Designing a minibinder for a Chamaesiphon ester cyclase

This site on an ester cyclase from Chamaesiphon poses a double chemical problem. It has oily side chains that tend to shelter from water, alongside backbone groups that need hydrogen-bond partners once that water is displaced. Here a 73-residue minibinder has to accommodate both.

Target sequence: MLTNKENVLKLYAAFDRGEFELVRSMMSTDFIAHLVGMPAPLDREAFIQFGSEFRTAFPDGYHQFDEVIVEDNRVVTIGKFRGTHLGKFQGLPATGKSVEIEVTHIDKLIDDRIVYHWGQGNQAGMMQQLGIVFVPGLSLIAAAIRHQIRG

Starting binder: EGMFPEFIKDKLRKYLVDEGLPVYLKVNEIVFIVLPDSRTGEFTVFIYQDGEERIVITKDIEEALDAVTNVVL

Folding the sequences together gives this model.
């Protein structure tokens, strides 16, 4: 019998290997995920579909956790996700750029199955690493216009 | 639909409407310069792609945001 920590780490390892039938088997049928930045929670099948799309977009992607904190039936994982953006993801065509994104997750277990997932990643950092740059303000825009004209 | 078009629109809306600031946005090799004009209520979207310039002018913030996201996504 695996501990709550071992079950959660096994989940992320299975995810990183693209073993989604194993991932599904570790989740409750009543599973709900809250992914910060998404407008609505995901049920189990929607989360699996999101995970499959994510693996397609970052086929070499993997998680590396620096800290794992366990309290009762909750496991908090803190670390990084690394990968190369080689496929379409959430409306963004492949950029070919590498990412290293700080991530934090909370996974709640009942009867050795995950019933709730909360996940957050550094979205602003991801955008910058993928080559999406915002520069507000008039003085910075004037400089950007001069570079555009000379190019 | 996806997370990135909404994120781009939300950031642009915050700068252009909430803060009244012009924005330079680059996505890969496509450059956008978006100018709010509080006097007219117009938003001017300059789109620089493949050595060409396209311009969209509108008073509808959502139309201006769509002009950006429809090009990149």
């Amino acid at each position: 019998m695996l501990t709550n920590k071992e079950n959660v780490l096994k989940l992320y390892a299975a995810f990183d290997r693209g073993e989604f039938e194993l991932v599904r088997s570790m989740m409750s049928t009543d599973f709900i995920a809250h992914l910060v930045g998404m407008p609505a929670p995901l049920d189990r099948e929607a989360f699996i579909q999101f995970g499959s799309e994510f693996r397609t977009a970052f086929p070499d992607g993997y998680h590396q956790f620096d800290e794992v904190i366990v309290e009762d039936n909750r496991v908090v994982t803190i670390g990084k996700f690394r990968g190369t953006h080689l496929g379409k993801f959430q409306g963004l065509p492949a950029t070919g750029k590498s990412v290293e994104i700080e991530v934090t997750h909370i996974d709640k277990l009942i009867d050795d199955r995950i019933v709730y997932h909360w996940g957050q990643g550094n979205q602003a950092g991801m955008m910058q690493q993928l080559g999406i740059v915002f520069v507000p303000g008039l003085s910075l825009i004037a400089a950007a216009i001069r570079h555009q004209i000379r190019g | 639909e996806g997370m990135f078009p909404e994120f781009i629109k939300d950031k642009l809306r915050k700068y252009l409407v909430d803060e009244g600031l012009p924005v330079y946005l680059k996505v890969n090799e496509i450059v956008f310069i978006v100018l709010p004009d509080s006097r007219t209520g117009e938003f001017t979207v300059f789109i620089y792609q493949d050595g060409e310039e396209r311009i969209v002018i509108t008073k509808d913030i959502e139309e201006a945001l769509d002009a950006v996201t429809n090009v990149v996504l």

All structures and binding effects here are model predictions, so experiments might show otherwise. Each mutant is made from and compared with the current lead, initially the starting binder, and every swap is in the binder.

1. What do F7V, N28T and L73F do together? They are predicted to be strongly advantageous, and this mutant becomes the current lead. In the first helix, Val7 keeps the contact with target Met127 but gives up Phe134. Loop residue Thr28 preserves the backbone hydrogen bond to target Gly131, while terminal Phe73 reaches target Gly91 as well as Leu92. These modest changes do not reveal which swap helps.

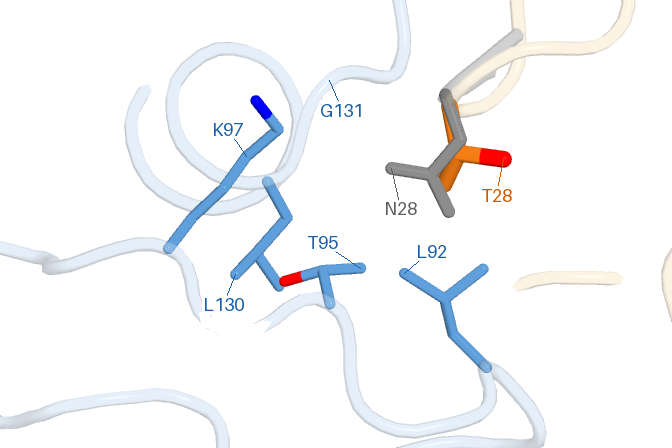
N28T near target Thr95 and Gly131, with the old side chain gray, the new one orange and target residues blue. The close-ups each come from a single predicted structure, whose polar contacts are dashed; the text goes by what most predictions agree on, which may be fewer bonds.

2. How does the binder take F4Y, I8V and F73Y? The combination is predicted to be severely damaging, with no reliable placement on the target. In the current lead, helical Phe4 nestles among target Phe89, Leu92, Met127, Leu130 and Ile132. A tyrosine hydroxyl may suit this oily pocket poorly, although Ile8, against target Phe134, and Phe73 change too.

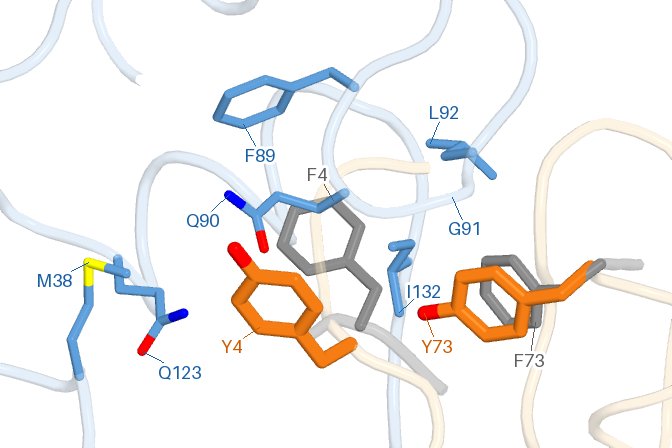
F4Y and F73Y laid onto the earlier pose, near target Phe89, Gly91 and Leu92.

3. What follows from E6R, Y24L and K26R? This set is predicted to be advantageous and is carried forward. Helical Arg6 hydrogen-bonds to the backbone of target Gly37, where glutamate has no steady partner. In the first strand, Leu24 lies against target Val135 and trades Ala144 for Ile141. Positions 24 and 26 keep their backbone bonds to target Val135 and Val133. Either new contact could contribute.

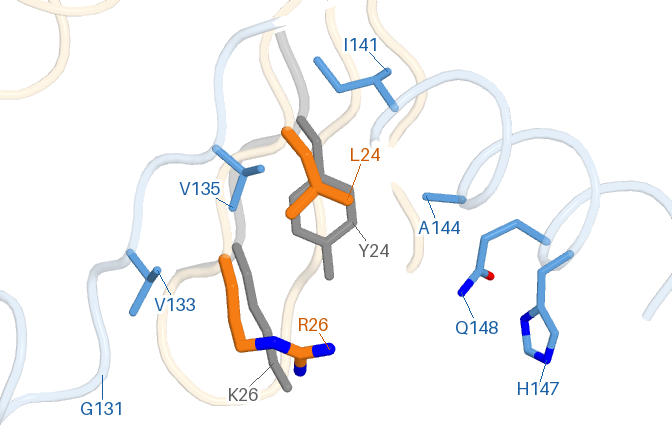
Y24L and K26R beside target Val133, Val135, Ile141 and Ala144.

4. What does L21P do alone? It is predicted to be highly damaging. Loop residue Leu21 only grazes target Pro136 and Gly137, but with proline there, neighboring Pro22 stops packing against Gly137. Proline restricts the backbone and may distort the approach to the first strand.

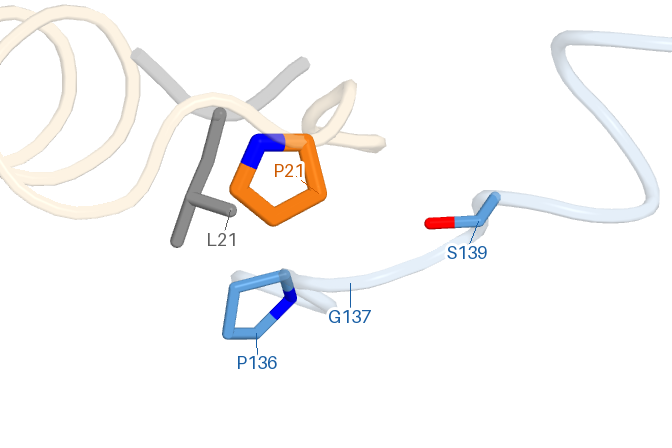
L21P near target Pro136 and Gly137.

5. How do G2Y, L25M and R26V fare? Their predicted effect is damaging. Tyr2 gains contact with target Gln90, but Phe4 loses its backbone bond to that residue, a possible cause. In the strand, Met25 still meets target Phe134, and Val26 still bonds to target Val133 through its backbone.

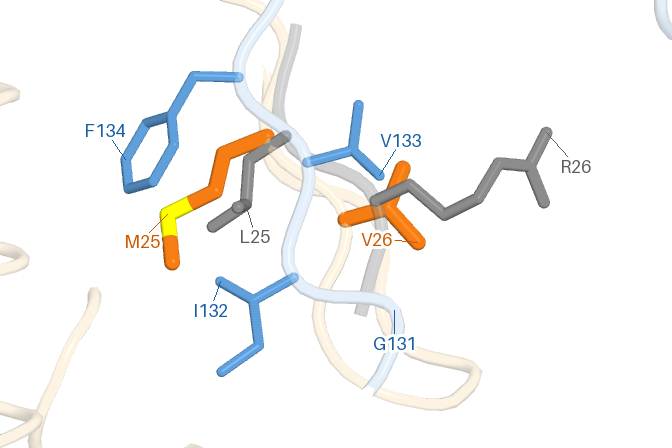
R26V and L25M beside target Val133 and Phe134.

6. What about G2T, P5D and P22F? Together they are predicted to be very damaging. In place of the loop proline, Phe22 adds contacts with target Ser139, Ala142 and Ile145. Thr2 bonds to the backbone of target Gln90, but Phe4 loses its own bond there, and Asp5 has no steady partner. Broader contact may not repay the loss of that bond or of proline's rigidity.

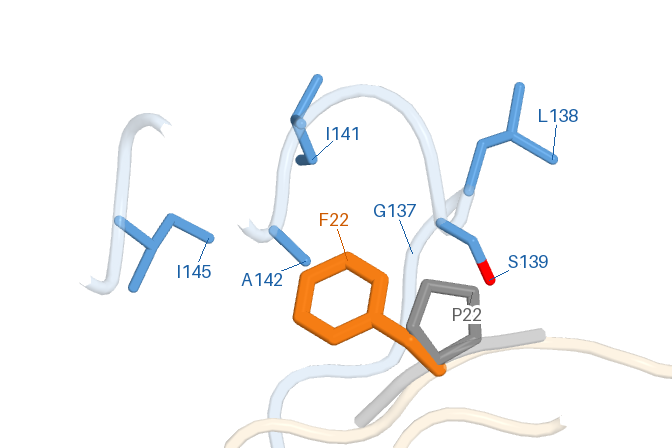
P22F among target Leu138, Ile141, Ala142 and Ile145.

7. What happens with M3H, V23K and V72L? The prediction is severely damaging, and no dependable complex emerges. In the current lead, helical Met3 rests against target Gln90 and Gln123, while both valines only skim the target. Histidine may fit less flexibly than methionine, or Lys23 may bring charge too near nonpolar target Phe134 and Val135.

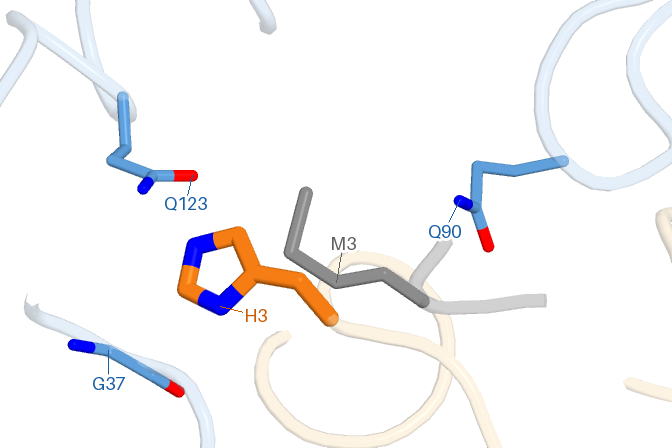
M3H near target Gly37, Gln90 and Gln123.

8. Where do F4V, K11T and P22N lead? This mutant's swaps are predicted to be damaging. Val4 no longer reaches target Leu130 or Ile132. Asn22 adds a hydrogen bond to target Gly137 but forfeits proline's packing against Gly137, Leu138 and Ile141. Helical Thr11 keeps touching target Phe134, so lost nonpolar contact at the other two positions is a plausible cause.

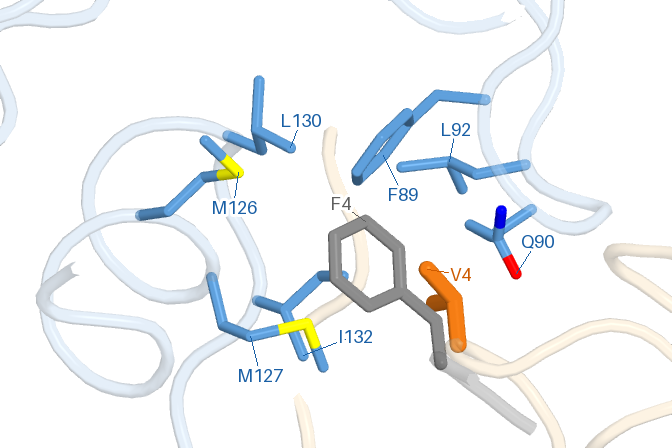
F4V among target Phe89, Leu92, Met127, Leu130 and Ile132.

9. How do G2N, P5H and P22S compare with the current lead? They are predicted to be damaging. Asn2 and Ser22 bond to the target backbone at Gln90 and Leu138, respectively, and His5 makes no lasting contact. Pro22's packing and Phe4's backbone bond both disappear. The new polar contacts may compensate poorly because they replace bonds to water.

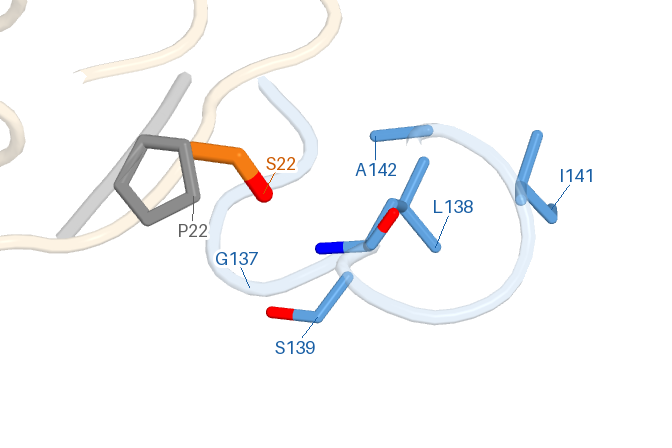
P22S beside target Gly137, Leu138 and Ile141.

10. What is the effect of F4Q, P5L and F73T? It is predicted to be strongly damaging. Gln4 holds on to target Gln90 but abandons the whole hydrophobic pocket, probably because an amide is costly to bury there. Leu5 gains contact with target Gly91, while Thr73 lets go of target Leu92.

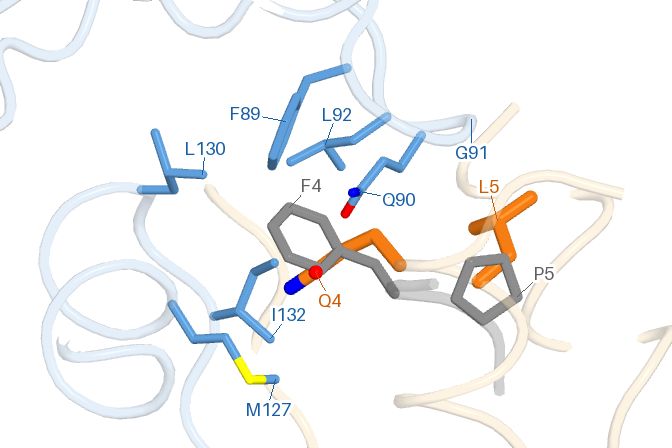
F4Q and P5L near target Gln90, Gly91, Leu92 and Met127.

11. What does F73Q do by itself? The swap is predicted to be advantageous and joins the current lead. Whereas Phe73 leans on target Gly91 and Leu92, Gln73 merely brushes Gly91 and Pro93. Pro5 now settles against target Gly91, and Ile8 loses target Ile132. A polar residue may suit this chain end, though the contacts do not clearly explain the gain.

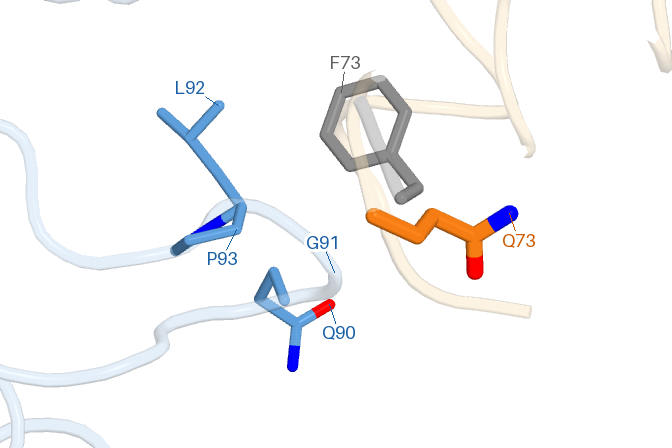
F73Q near target Gly91, Leu92 and Pro93.

12. How do M3F, L12V and V72E play out? The trio is predicted to be damaging. Phe3 keeps the bonds to target Gln90 and adds contact with Gln123, and Val12 still touches target Phe134. In the second helix, Glu72 loses valine's faint contacts, while strand residue Val27 parts from target Ile132. No single cause stands out.

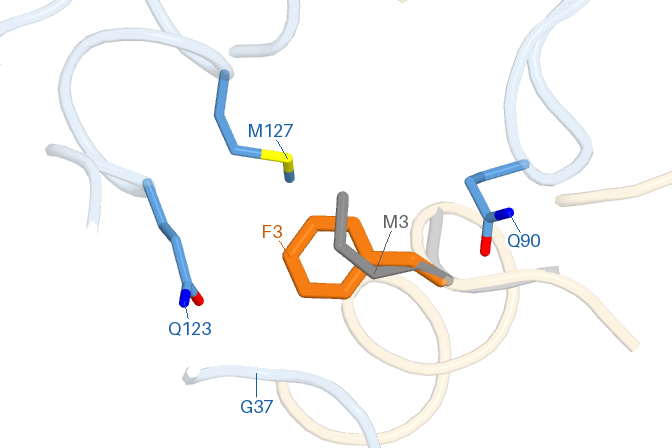
M3F beside target Gln90, Gln123 and Met127.

13. What comes of M3S, F4S and P22I? They are predicted to be severely damaging, leaving the binding arrangement uncertain. Small, polar serines probably cannot replace Met3 against target Gln90 or Phe4 in the pocket. Isoleucine remains nonpolar but removes proline's backbone constraint beside target Gly137.

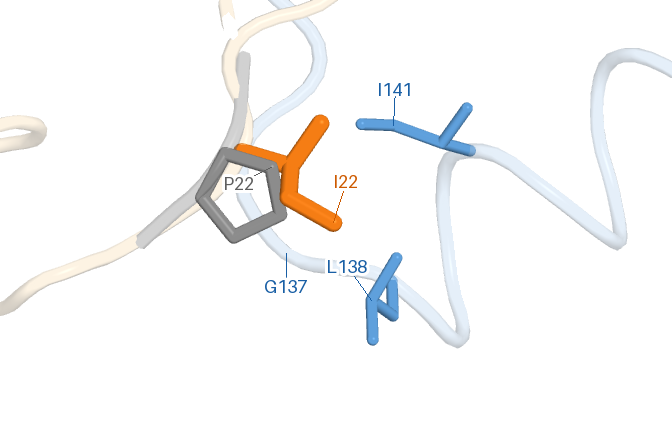
P22I laid onto the earlier pose, with target Gly137, Leu138 and Ile141.

14. How does the binder respond to G2N, F4T and P22D? The predicted result is highly damaging, without a trustworthy bound structure. Gly2 has little contact to lose. Thr4, however, is probably too small and polar for the pocket, and Asp22 would put charge where proline meets target Leu138 and Ile141.

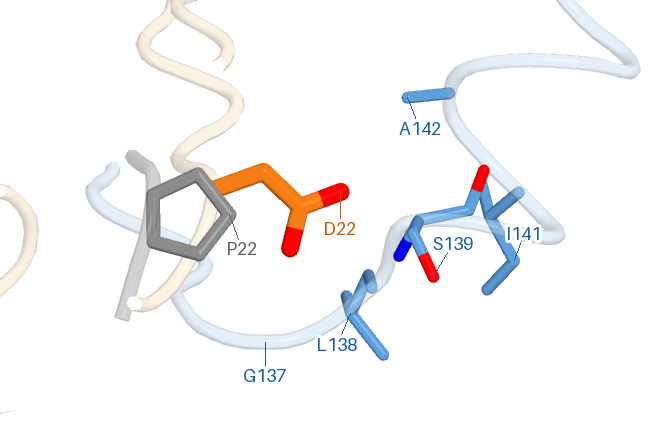
P22D near target Gly137, Leu138 and Ile141.

15. What do P5G, L21M and L25Y bring? These swaps are predicted to be very damaging. Gly5 trades packing at target Gly91 for a backbone bond to Gln90, Met21 only skims target Gly137, and Tyr25 stays against target Phe134. Elsewhere, Phe4 loses target Leu130 and Ile132, and Thr28 loses its bond to target Gly131, suggesting a shift across both pocket and strand.

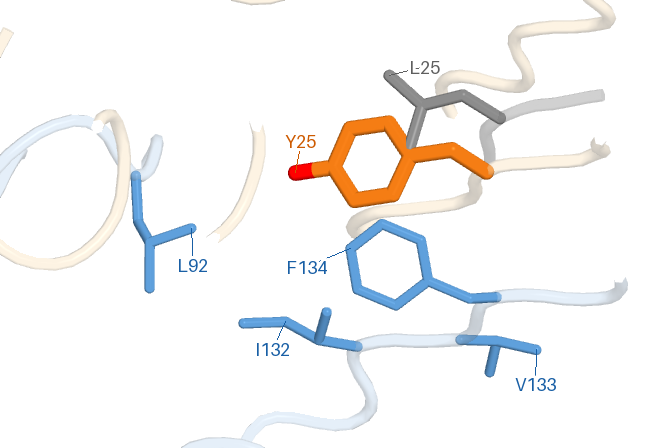
L25Y beside target Leu92, Ile132 and Phe134.

16. What does F4V do in isolation? It is predicted to be damaging. Valine retains the backbone bond to target Gln90 and contact with Leu92 and Met127, but loses Phe89, Leu130 and Ile132. With no other swap involved, this suggests that hydrophobic character is insufficient without the ring's reach.

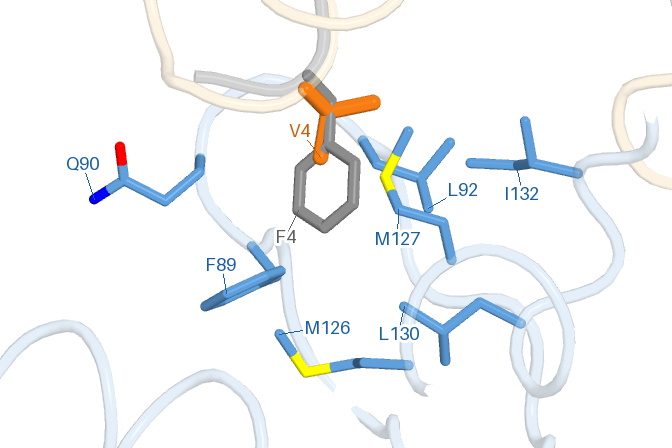
F4V with target Phe89, Leu92, Leu130 and Ile132.

17. How do P5L, V7Y and K11T turn out? In combination they are predicted to be strongly damaging. Leu5 and Thr11 keep their target partners, Gly91 and Phe134, and Tyr7 reaches target Phe134 in addition to Met127. Yet Phe4 loses packing with target Gln90 and Ile132. Added bulk on the helix may nudge it out of place.

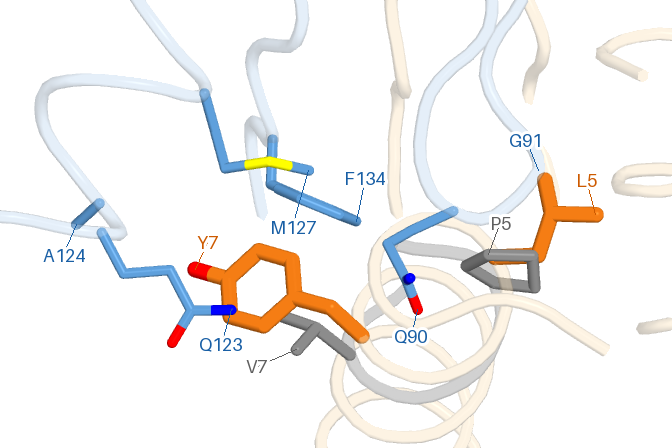
V7Y and P5L near target Gly91, Met127 and Phe134.

18. What results from F4L, R26K and Q73M? The set is predicted to be highly damaging. Leu4 keeps much of the pocket but misses target Leu130, and Met3 and Leu4 lose their backbone-to-backbone bonds with target Gln90. Lys26 maintains the strand bond, while Met73 takes over from Pro5 against target Gly91. The start of the helix appears less well seated, though no one swap can be blamed.

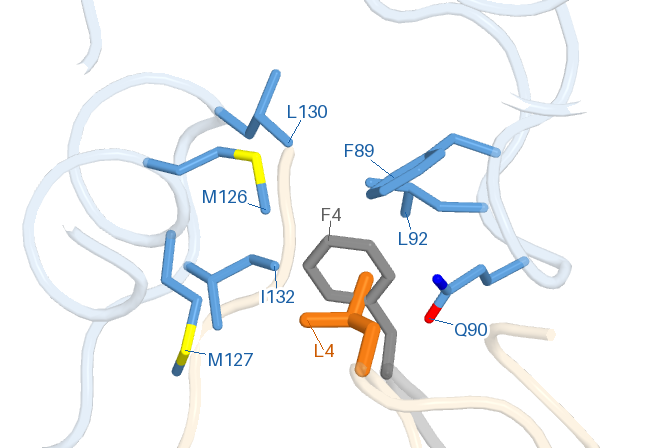
F4L among target Phe89, Gln90, Met127 and Leu130.

The best design overall is mutant 11, which carries E6R, F7V, Y24L, K26R, N28T and L73Q relative to the start. Together these are predicted to be strongly advantageous, and the modelled interface is a confident one.

Final binder: EGMFPRVIKDKLRKYLVDEGLPVLLRVTEIVFIVLPDSRTGEFTVFIYQDGEERIVITKDIEEALDAVTNVVQ

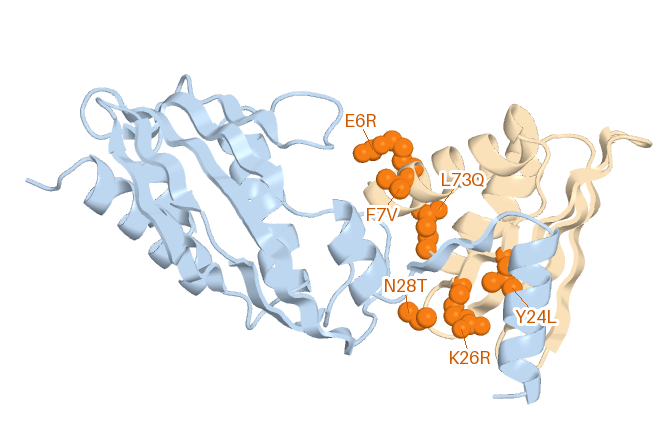
The final complex, with the target pale blue, the binder pale orange and side chains that differ from the start as orange spheres.

For this target, the predictions favor phenylalanine at binder position 4, filling the pocket of target Phe89, Leu92, Met127, Leu130 and Ile132, with the backbones of Met3 and Phe4 bonded to target Gln90. They also favor backbone bonds from binder positions 22, 24, 26 and 28 to target Gly137, Val135, Val133 and Gly131. Binder Ile8, Lys11, Leu12, Tyr15 and Leu25 supply hydrocarbon surface around target Phe134. Proline at 22, arginine at 6, a compact valine at 7 and leucine at 24 are preferred too, although that evidence comes from combined swaps. At 73, glutamine is favored over phenylalanine.

The predictions argue against smaller or more polar residues at binder position 4, proline at 21, and extra contacts that come at the expense of the pocket or the backbone pairing.